# Mutational analysis of a nanobody designed against a MarR family regulator

The target was a MarR family transcriptional regulator from Actinomycetes.

Target sequence: MLAQLGAHAAGRFGERVGALGLAPPDVGLLRMIAMEPGRSQRSLAADLGVVPSRVVALIDNLEQKGFVERRRSVEDRRHHELYVSEGGRRALEGVREVAAAHEDELFAALDEEDRVRLTALLGRIAEQQGLTPGVHPGYRNLPKRAGGRPN

Starting nanobody, numbered sequentially: QVQLQESGGGSVQAGGSLKLSCAASGRDFSKMAIGWFRQAPGQDREFVATISPNGETIYADSVKGRFTISRDNAKNTGYLQMNSLKPEDTAVYYCAAFKYQYGDSGELSDYWGQGTQVTVSS

A model of the two together, with the target as the first chain:
């Protein structure tokens, strides 16, 4: 039951954000840039725990779609500062709508009391299993908080 | 794999209408989301509308109520009906197709057309 439901939910979310031209990891990347405008590709690779060439490829794709802007640093021209474009902000608004619709569809059989109770029960299981709370399944390599220094 | 060709662009006066078509060649059209994006000179490309394989639609706020996205899986074609056009809708419009593959990481394949010009005169 749980494995089947989890796979179904993840697939449905991926399809919904995919309609915006985003895979789930892209959504995380856009949010990270939106939270810290002007950050570097190197800093993103560090936070995600991935090799820099992987982040460069992801940013290239997002820039091609008009979701991210690269601006050359005034202080170090070899360095690019990343910003979410107007198109990227609109894409993130679309993601919010997708997430809301996804939850409403997934939990349509439950009233508000049951949804709150289910969330609490799932949170207890996730904590026991050592999962990162609130992290969507598509953010597999997000760095751990506090003292975590990515390689 | 999948190739996309837009058509239906052109020039109209403000308040007019156009219908864009996106013809796809290749397999799996019914399993793909279809999207429309646009890029005006000197601007970033922006999301306009998308329709999922299941027919669910999402629109940019700037086009809600004026544009309607649709698809015909039998003809492997997506459509964008654009009504009440404004000069700020002037752009090259790109059709995109997206196929999300289930898996641990999830992968998105994206395919793009070459674009069709839409010009709206005041």
């Amino acid at each position: 039951m749980l494995a089947q439901l989890g796979a179904h939910a993840a697939g449905r979310f991926g399809e919904r954000v995919g309609a915006l031209g985003l895979a789930p990891p892209d959504v995380g990347l856009l949010r990270m840039i939106a939270m810290e405008p002007g950050r570097s590709q190197r800093s993103l690779a560090a936070d995600l725990g991935v090799v820099p060439s992987r982040v460069v490829a992801l940013i290239d794709n997002l820039e091609q779609k008009g979701f991210v802007e690269r601006r050359r640093s005034v202080e170090d021209r070899r360095h690019h500062e990343l910003y979410v474009s107007e198109g990227g902000r609109r894409a993130l608004e679309g993601v919010r709508e997708v997430a809301a619709a996804h939850e409403d569809e997934l939990f349509a059989a439950l009233d508000e009391e049951d949804r709150v109770r289910l969330t609490a029960l799932l949170g207890r299981i996730a904590e026991q299993q050592g999962l990162t709370p609130g992290v969507h399944p598509g953010y597999r390599n997000l760095p751990k908080r506090a003292g975590g220094r990515p390689n | 794999q999948v190739q996309l060709q837009e058509s239906g662009g052109g020039s109209v006066q403000a308040g007019g209408s156009l219908k864009l078509s996106c013809a796809a060649s290749g397999r799996d059209f019914s399993k793909m989301a279809i999207g429309w994006f646009r890029q005006a000179p000197g601007q970033d490309r922006e999301f306009v509308a998308t329709i999922s394989p299941n027919g669910e639609t999402i629109y940019a706020d700037s086009v809600k109520g004026r544009f309607t996205i649709s698809r015909d899986n039998a003809k492997n074609t997506g459509y964008l009906q654009m009504n009440s056009l404004k000069p700020e809708d002037t752009a090259v419009y790109y059709c995109a197709a997206f196929k999300y593959q289930y898996g641990d990481s999830g992968e998105l394949s994206d395919y793009w057309g070459q674009g069709t010009q839409v010009t709206v005169s005041s």

All structures and binding effects described here came from computation rather than measurement.

## 1. F98R/D104R

Were the binder to take on F98R/D104R, the predicted result would be a large loss of binding. In its CDR3, Phe98 had rested against the target's Gly18, Ala19 and Gly21, whereas Asp104 had no consistent partner. The mutant could not be placed reliably. A charged side chain probably suited Phe98's nonpolar patch poorly, although the two mutations were not separated.

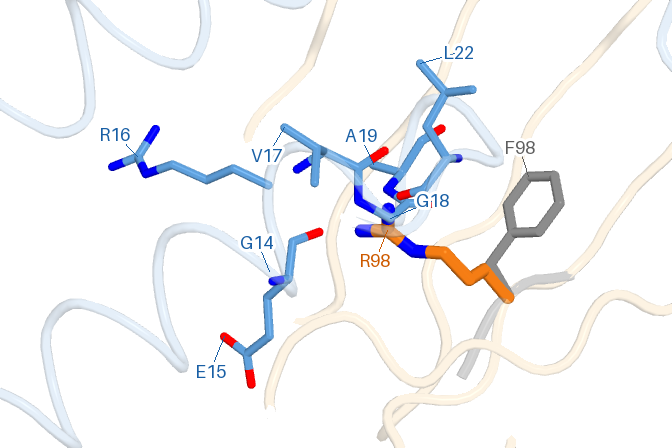
F98R laid onto the earlier pose near target Gly18, Ala19 and Leu22, with the old side chain in gray, the new in orange and target residues in blue. These views use one predicted model apiece and draw its polar contacts as dashes; the text follows the consensus of the predictions, so the two can differ.

## 2. N54E

The predicted effect of N54E on binding was neutral. In CDR2, Asn54 had only grazed the target's Arg12, and glutamate did the same despite its complementary charge. A salt bridge appeared elsewhere, between binder Asp61 and target Arg90, without evident benefit. The starting design remained the incumbent.

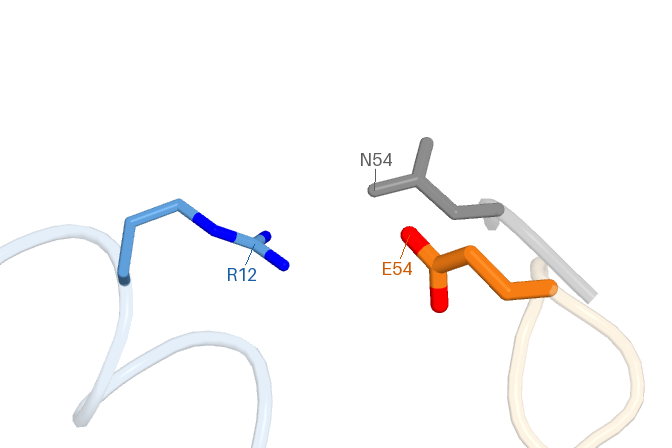
N54E beside target Arg12.

## 3. D104Y

When the binder was modified through D104Y alone, its predicted affinity fell. Asp104 had made no stable contact from CDR3, and the tyrosine mutant adopted no dependable pose, so contacts did not explain the loss. The aspartate may have mattered indirectly, through loop conformation or charge.

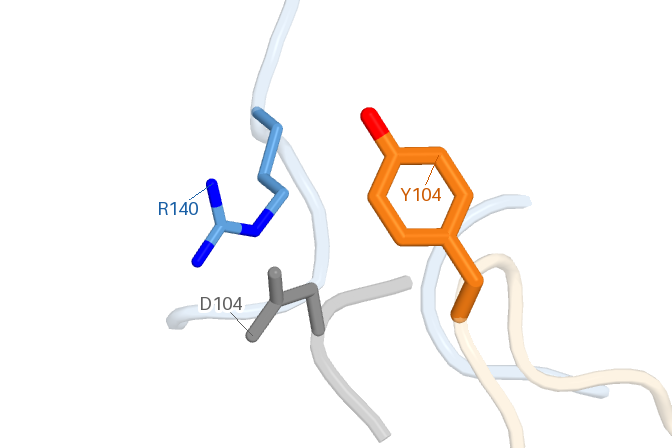
D104Y laid onto the earlier pose near target Arg140.

## 4. Y102P

The Y102P mutant looked, in the prediction, like a better binder than the incumbent, and replaced it. Tyr102 in CDR3 had lain against the target's Gly11, while proline kept no persistent contact. The gain therefore had no direct explanation at the interface; removing the aromatic ring may have let the loop settle more favorably.

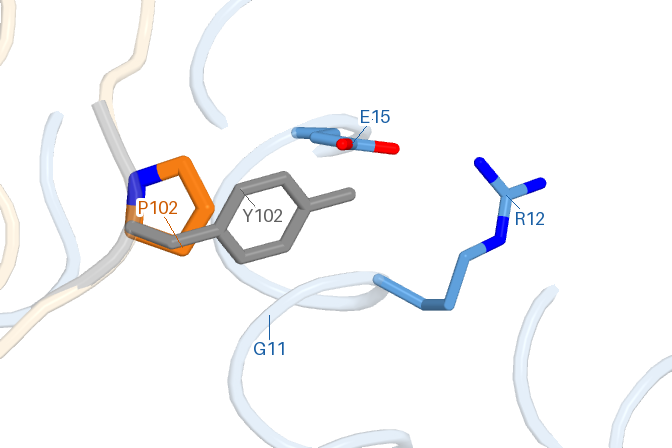
Y102P near target Gly11, Arg12 and Glu15.

## 5. N54D/E56I

Computed against the incumbent, N54D/E56I left binding essentially flat. Within CDR2, Asp54 turned a marginal contact with the target's Arg12 into a salt bridge, while Ile56 gave up the salt bridge from Glu56 to the target's Arg16. The framework also lost packing from Asp44 to target Glu69 and from Arg45 to target Lys65. One ion pair may have offset the other, and neither mutation was kept.

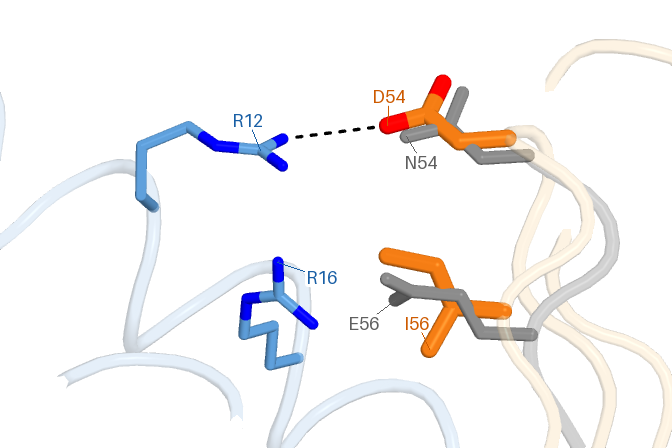
N54D/E56I with target Arg12 and Arg16.

## 6. F98A/Y100D

With F98A/Y100D, the binder's predicted hold on the target became far looser. Phe98 had covered the target's Gly21, and Tyr100 had lain across its Gly14, Glu15 and Pro24; without these two CDR3 rings, no credible pose emerged. Glycines leave backbone exposed for flat side chains to cover, and an aspartate near Glu15 could add repulsion. The share of each mutation was unresolved.

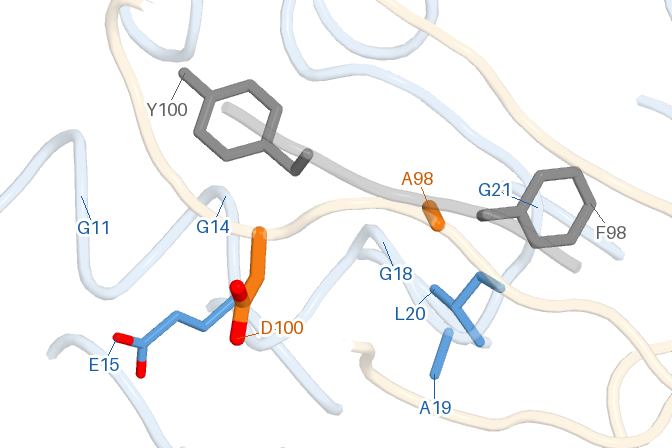
F98A/Y100D near target Gly14, Glu15, Gly18 and Gly21.

## 7. A33G/E107T

Introducing A33G/E107T was predicted to improve binding greatly, and this mutant became the incumbent. In CDR1, Ala33 had pressed on the target's Ala19, which glycine only brushed. Position 107 in CDR3 had no lasting contact before or after.

The binder also shifted on the target. Framework Phe37 moved from target Phe67 to Lys65, and binder Phe47 took up Phe67. Binder Asp44 and Arg45 lost their packing on target Glu69 and Lys65, and binder Asp61 came near the like-charged target Glu86. Removing a methyl group may have allowed better seating, but the lost charge at 107 could also have contributed.

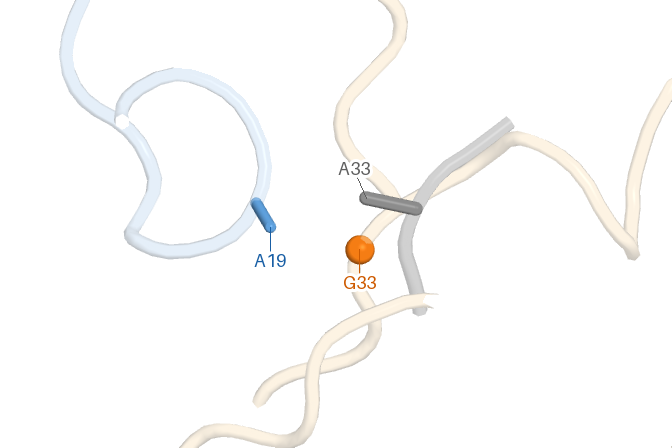
A33G opposite target Ala19.

## 8. G33F/Y59D

The computed effect of G33F/Y59D was strongly unfavorable for binding. Gly33 had sat just within reach of the target's Ala19, and Tyr59 in CDR2 had made a backbone hydrogen bond to the target's Arg90. No reliable complex was obtained. A phenyl ring plausibly crowded Ala19, though losing the tyrosine might also have disturbed the backbone at 59.

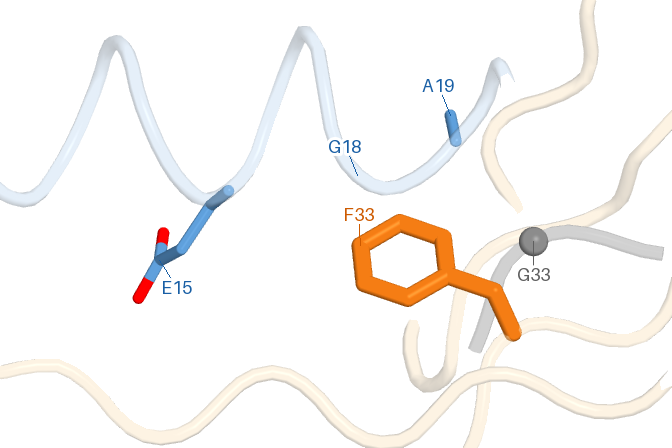
G33F near target Glu15, Gly18 and Ala19.

## 9. S52V

On modification by S52V, the binder's expected affinity declined. Ser52 in CDR2 had scarcely reached the target's Ala19, whereas valine packed against it. Binder Phe98 also gained contact with Ala19, and binder Phe37 with target Phe67. The added packing did not help, perhaps because a branched side chain hindered close approach to this helix.

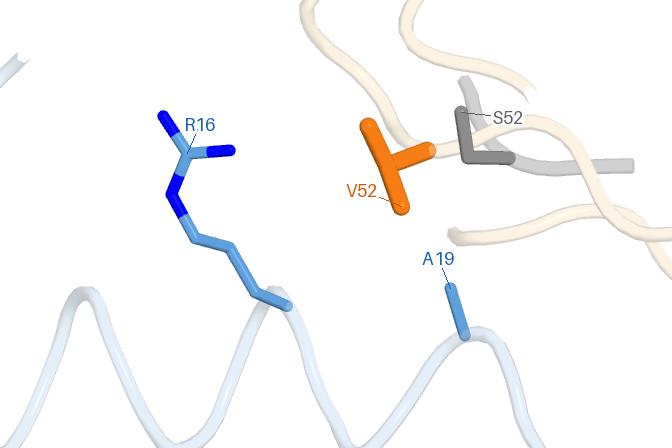
S52V near target Arg16 and Ala19.

## 10. P102L

The modelled P102L mutant appeared neither a better nor a worse binder than the incumbent. Pro102 by then lightly touched the target's Gly11 and Glu15, and leucine packed against both to no advantage. Since leucine matched proline, the earlier gain probably owed more to removing tyrosine than to proline's rigidity. Pro102 was retained.

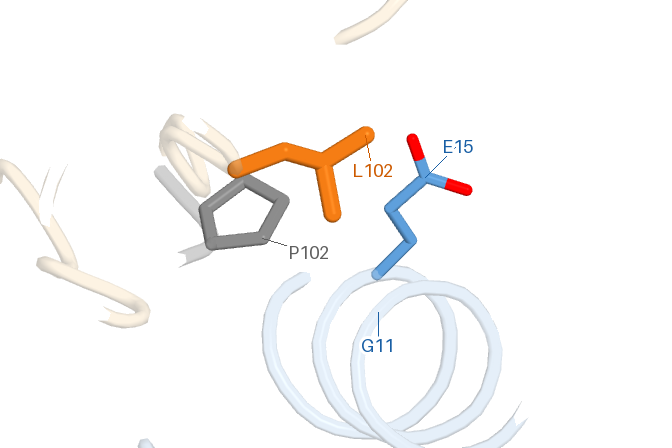
P102L beside target Gly11 and Glu15.

## 11. T50F/D110Y

Relative to the incumbent, the computed outcome of T50F/D110Y was sharply negative for binding. Thr50 in CDR2 had contacted the target's Leu20, while Asp110 in CDR3 had formed a hydrogen bond to target Asn61 and a salt bridge with target Lys65. The mutant's position was uncertain. Tyrosine could not supply that charge, and phenylalanine may have been too large beside Leu20; either could have caused the loss.

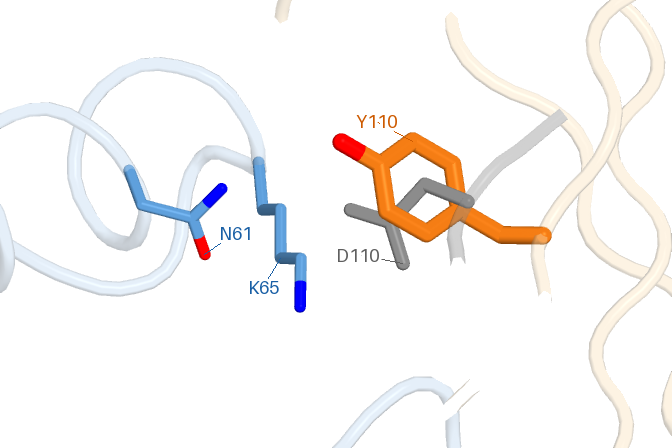
D110Y near target Asn61 and Lys65.

## 12. I58L

The change I58L tightened the binder's predicted hold, and was carried forward. Ile58 in CDR2 had packed against the target's Leu20 and Gly94. Leucine kept both contacts and also reached target Arg90, while framework Trp112 gained contact with target Gln64. Moving the branch one carbon outward apparently gave a better fit between the two helices with no increase in size.

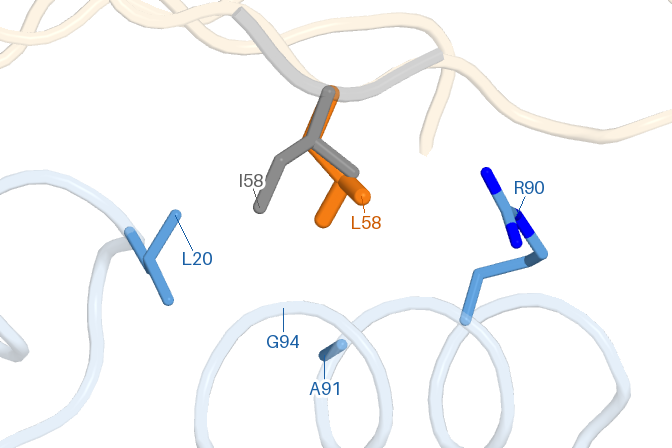
I58L among target Leu20, Arg90, Ala91 and Gly94.

## 13. P53M/L58F

Were the binder to adopt P53M/L58F, its predicted binding would be much weaker. In CDR2, Met53 packed on the target's Ala19, which proline had hardly met. Phe58 kept target Leu20 and Gly94 but lost Arg90, extending instead to Glu97 and Val98. The ring may have overfilled the leucine site, or methionine may have crowded Ala19 and altered the loop; the pair did not distinguish these possibilities.

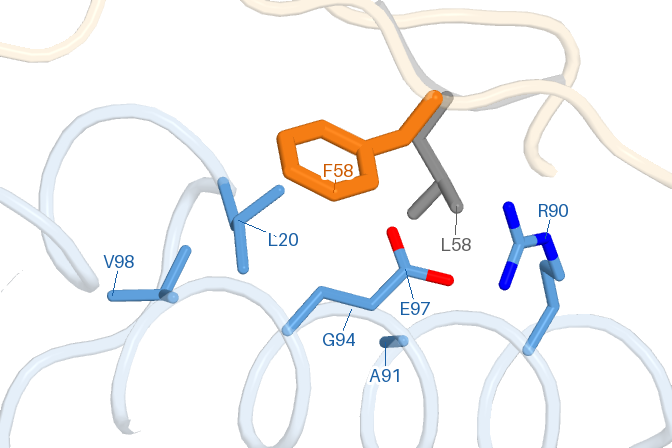
L58F among target Leu20, Arg90, Gly94, Glu97 and Val98.

## 14. Y100G/L108I

In the prediction, Y100G/L108I was highly unfavorable for binding. In CDR3, Gly100 only skimmed the target's Gly14 and Gly18, abandoning the tyrosine's packing on Gly14, Glu15 and Pro24. Ile108 retained target Gly21 and Leu22 but exchanged Gly18 for Ala23. The binder's Thr50 and Trp112 also lost their packing on target Leu20 and Gln64, and its Asp110 lost the hydrogen bond to target Asn61. Removal of the ring seemed the likelier cause, but was not tested alone.

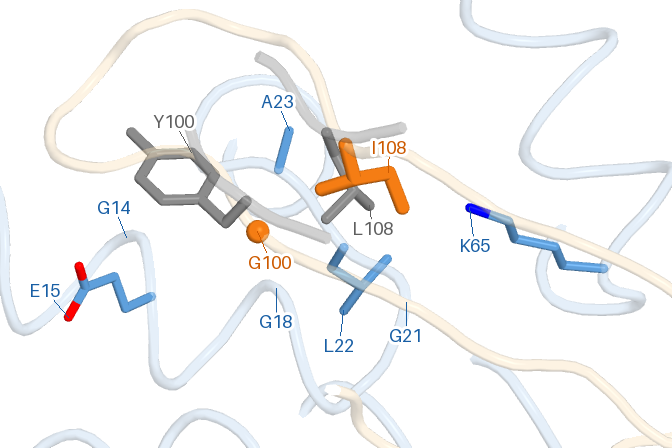
Y100G/L108I near target Gly14, Glu15, Gly18, Gly21, Leu22 and Ala23.

## 15. G33Y

With G33Y as the sole modification, the binder's computed affinity dropped steeply. Glycine's faint contact with the target's Ala19 gave way to a mutant with no trustworthy pose. This isolated the cost of an aromatic residue at position 33 and, consistent with G33F/Y59D, suggested that CDR1 had very little room there.

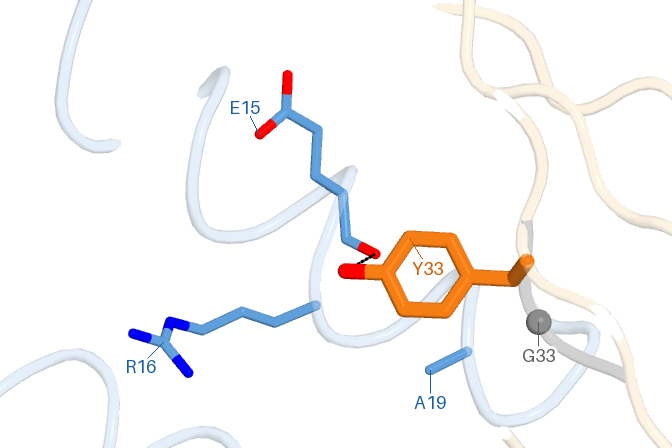
G33Y near target Glu15, Arg16 and Ala19.

## 16. S105Y

The S105Y mutant was predicted to bind about as well as the incumbent, and was not retained. Neither serine nor tyrosine at this CDR3 position engaged the target consistently, which suggested that the ring was accommodated outside the interface.

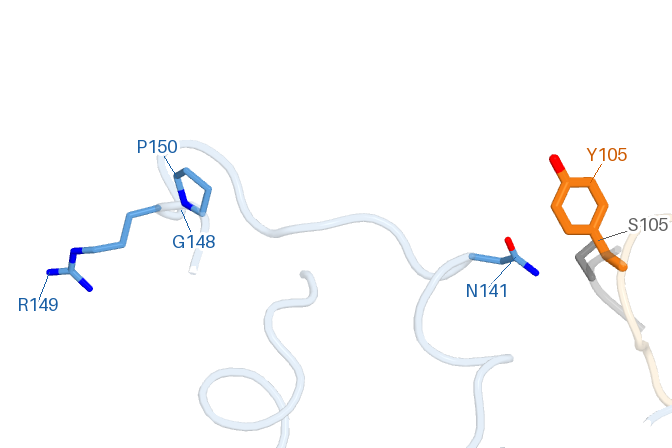
S105Y with target Asn141, Gly148, Arg149 and Pro150.

## The best design and the preferences of the target

The best design was the I58L mutant, carrying A33G/I58L/Y102P/E107T in all. It was predicted to bind far better than the starting nanobody, with a confidently modelled interface.

Final sequence: QVQLQESGGGSVQAGGSLKLSCAASGRDFSKMGIGWFRQAPGQDREFVATISPNGETLYADSVKGRFTISRDNAKNTGYLQMNSLKPEDTAVYYCAAFKYQPGDSGTLSDYWGQGTQVTVSS

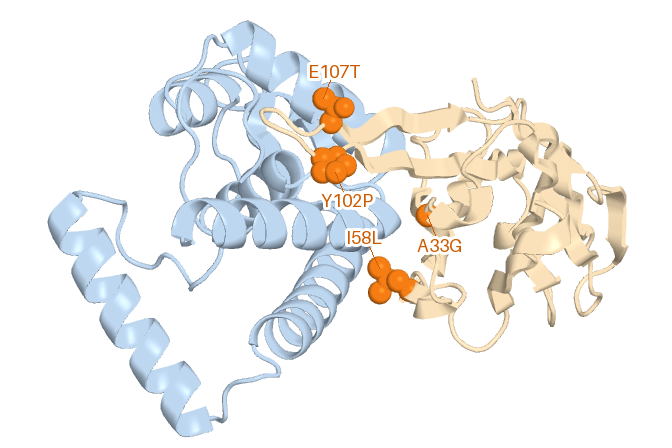
The final complex, with the target in pale blue, the binder in pale orange and the side chains that differ from the start as orange spheres.

The predictions favored aromatic and aliphatic coverage of the target's glycine-rich helix and adjoining loop. The binder's Tyr100 covered Gly14, Glu15 and Pro24, its Phe98 met Leu20, Gly21 and Lys65, and its Leu108 lay on Gly18, Gly21 and Leu22. Every mutant that replaced these residues fared much worse, although each carried two mutations. Against target Leu20, Arg90 and Gly94, leucine was preferred to isoleucine at binder position 58, with the compact Thr50 alongside.

On the other flank, the predictions favored retaining binder Asp110 against target Asn61 and Lys65, with framework Phe37, Arg45, Phe47 and Trp112 packing around target Gln64, Lys65 and Phe67. The target's Arg90 also engaged the binder's Tyr59 backbone and Asp61.

The predictions disfavored added bulk facing target Ala19, where the best design had glycine at binder position 33 and serine at 52. They also disfavored tyrosine at 102 and 104, while the substitutions tried at 54, 56 and 105 made little difference. Overall, they favored a binder that kept its CDR3 rings on the target and left room for the helix at Ala19.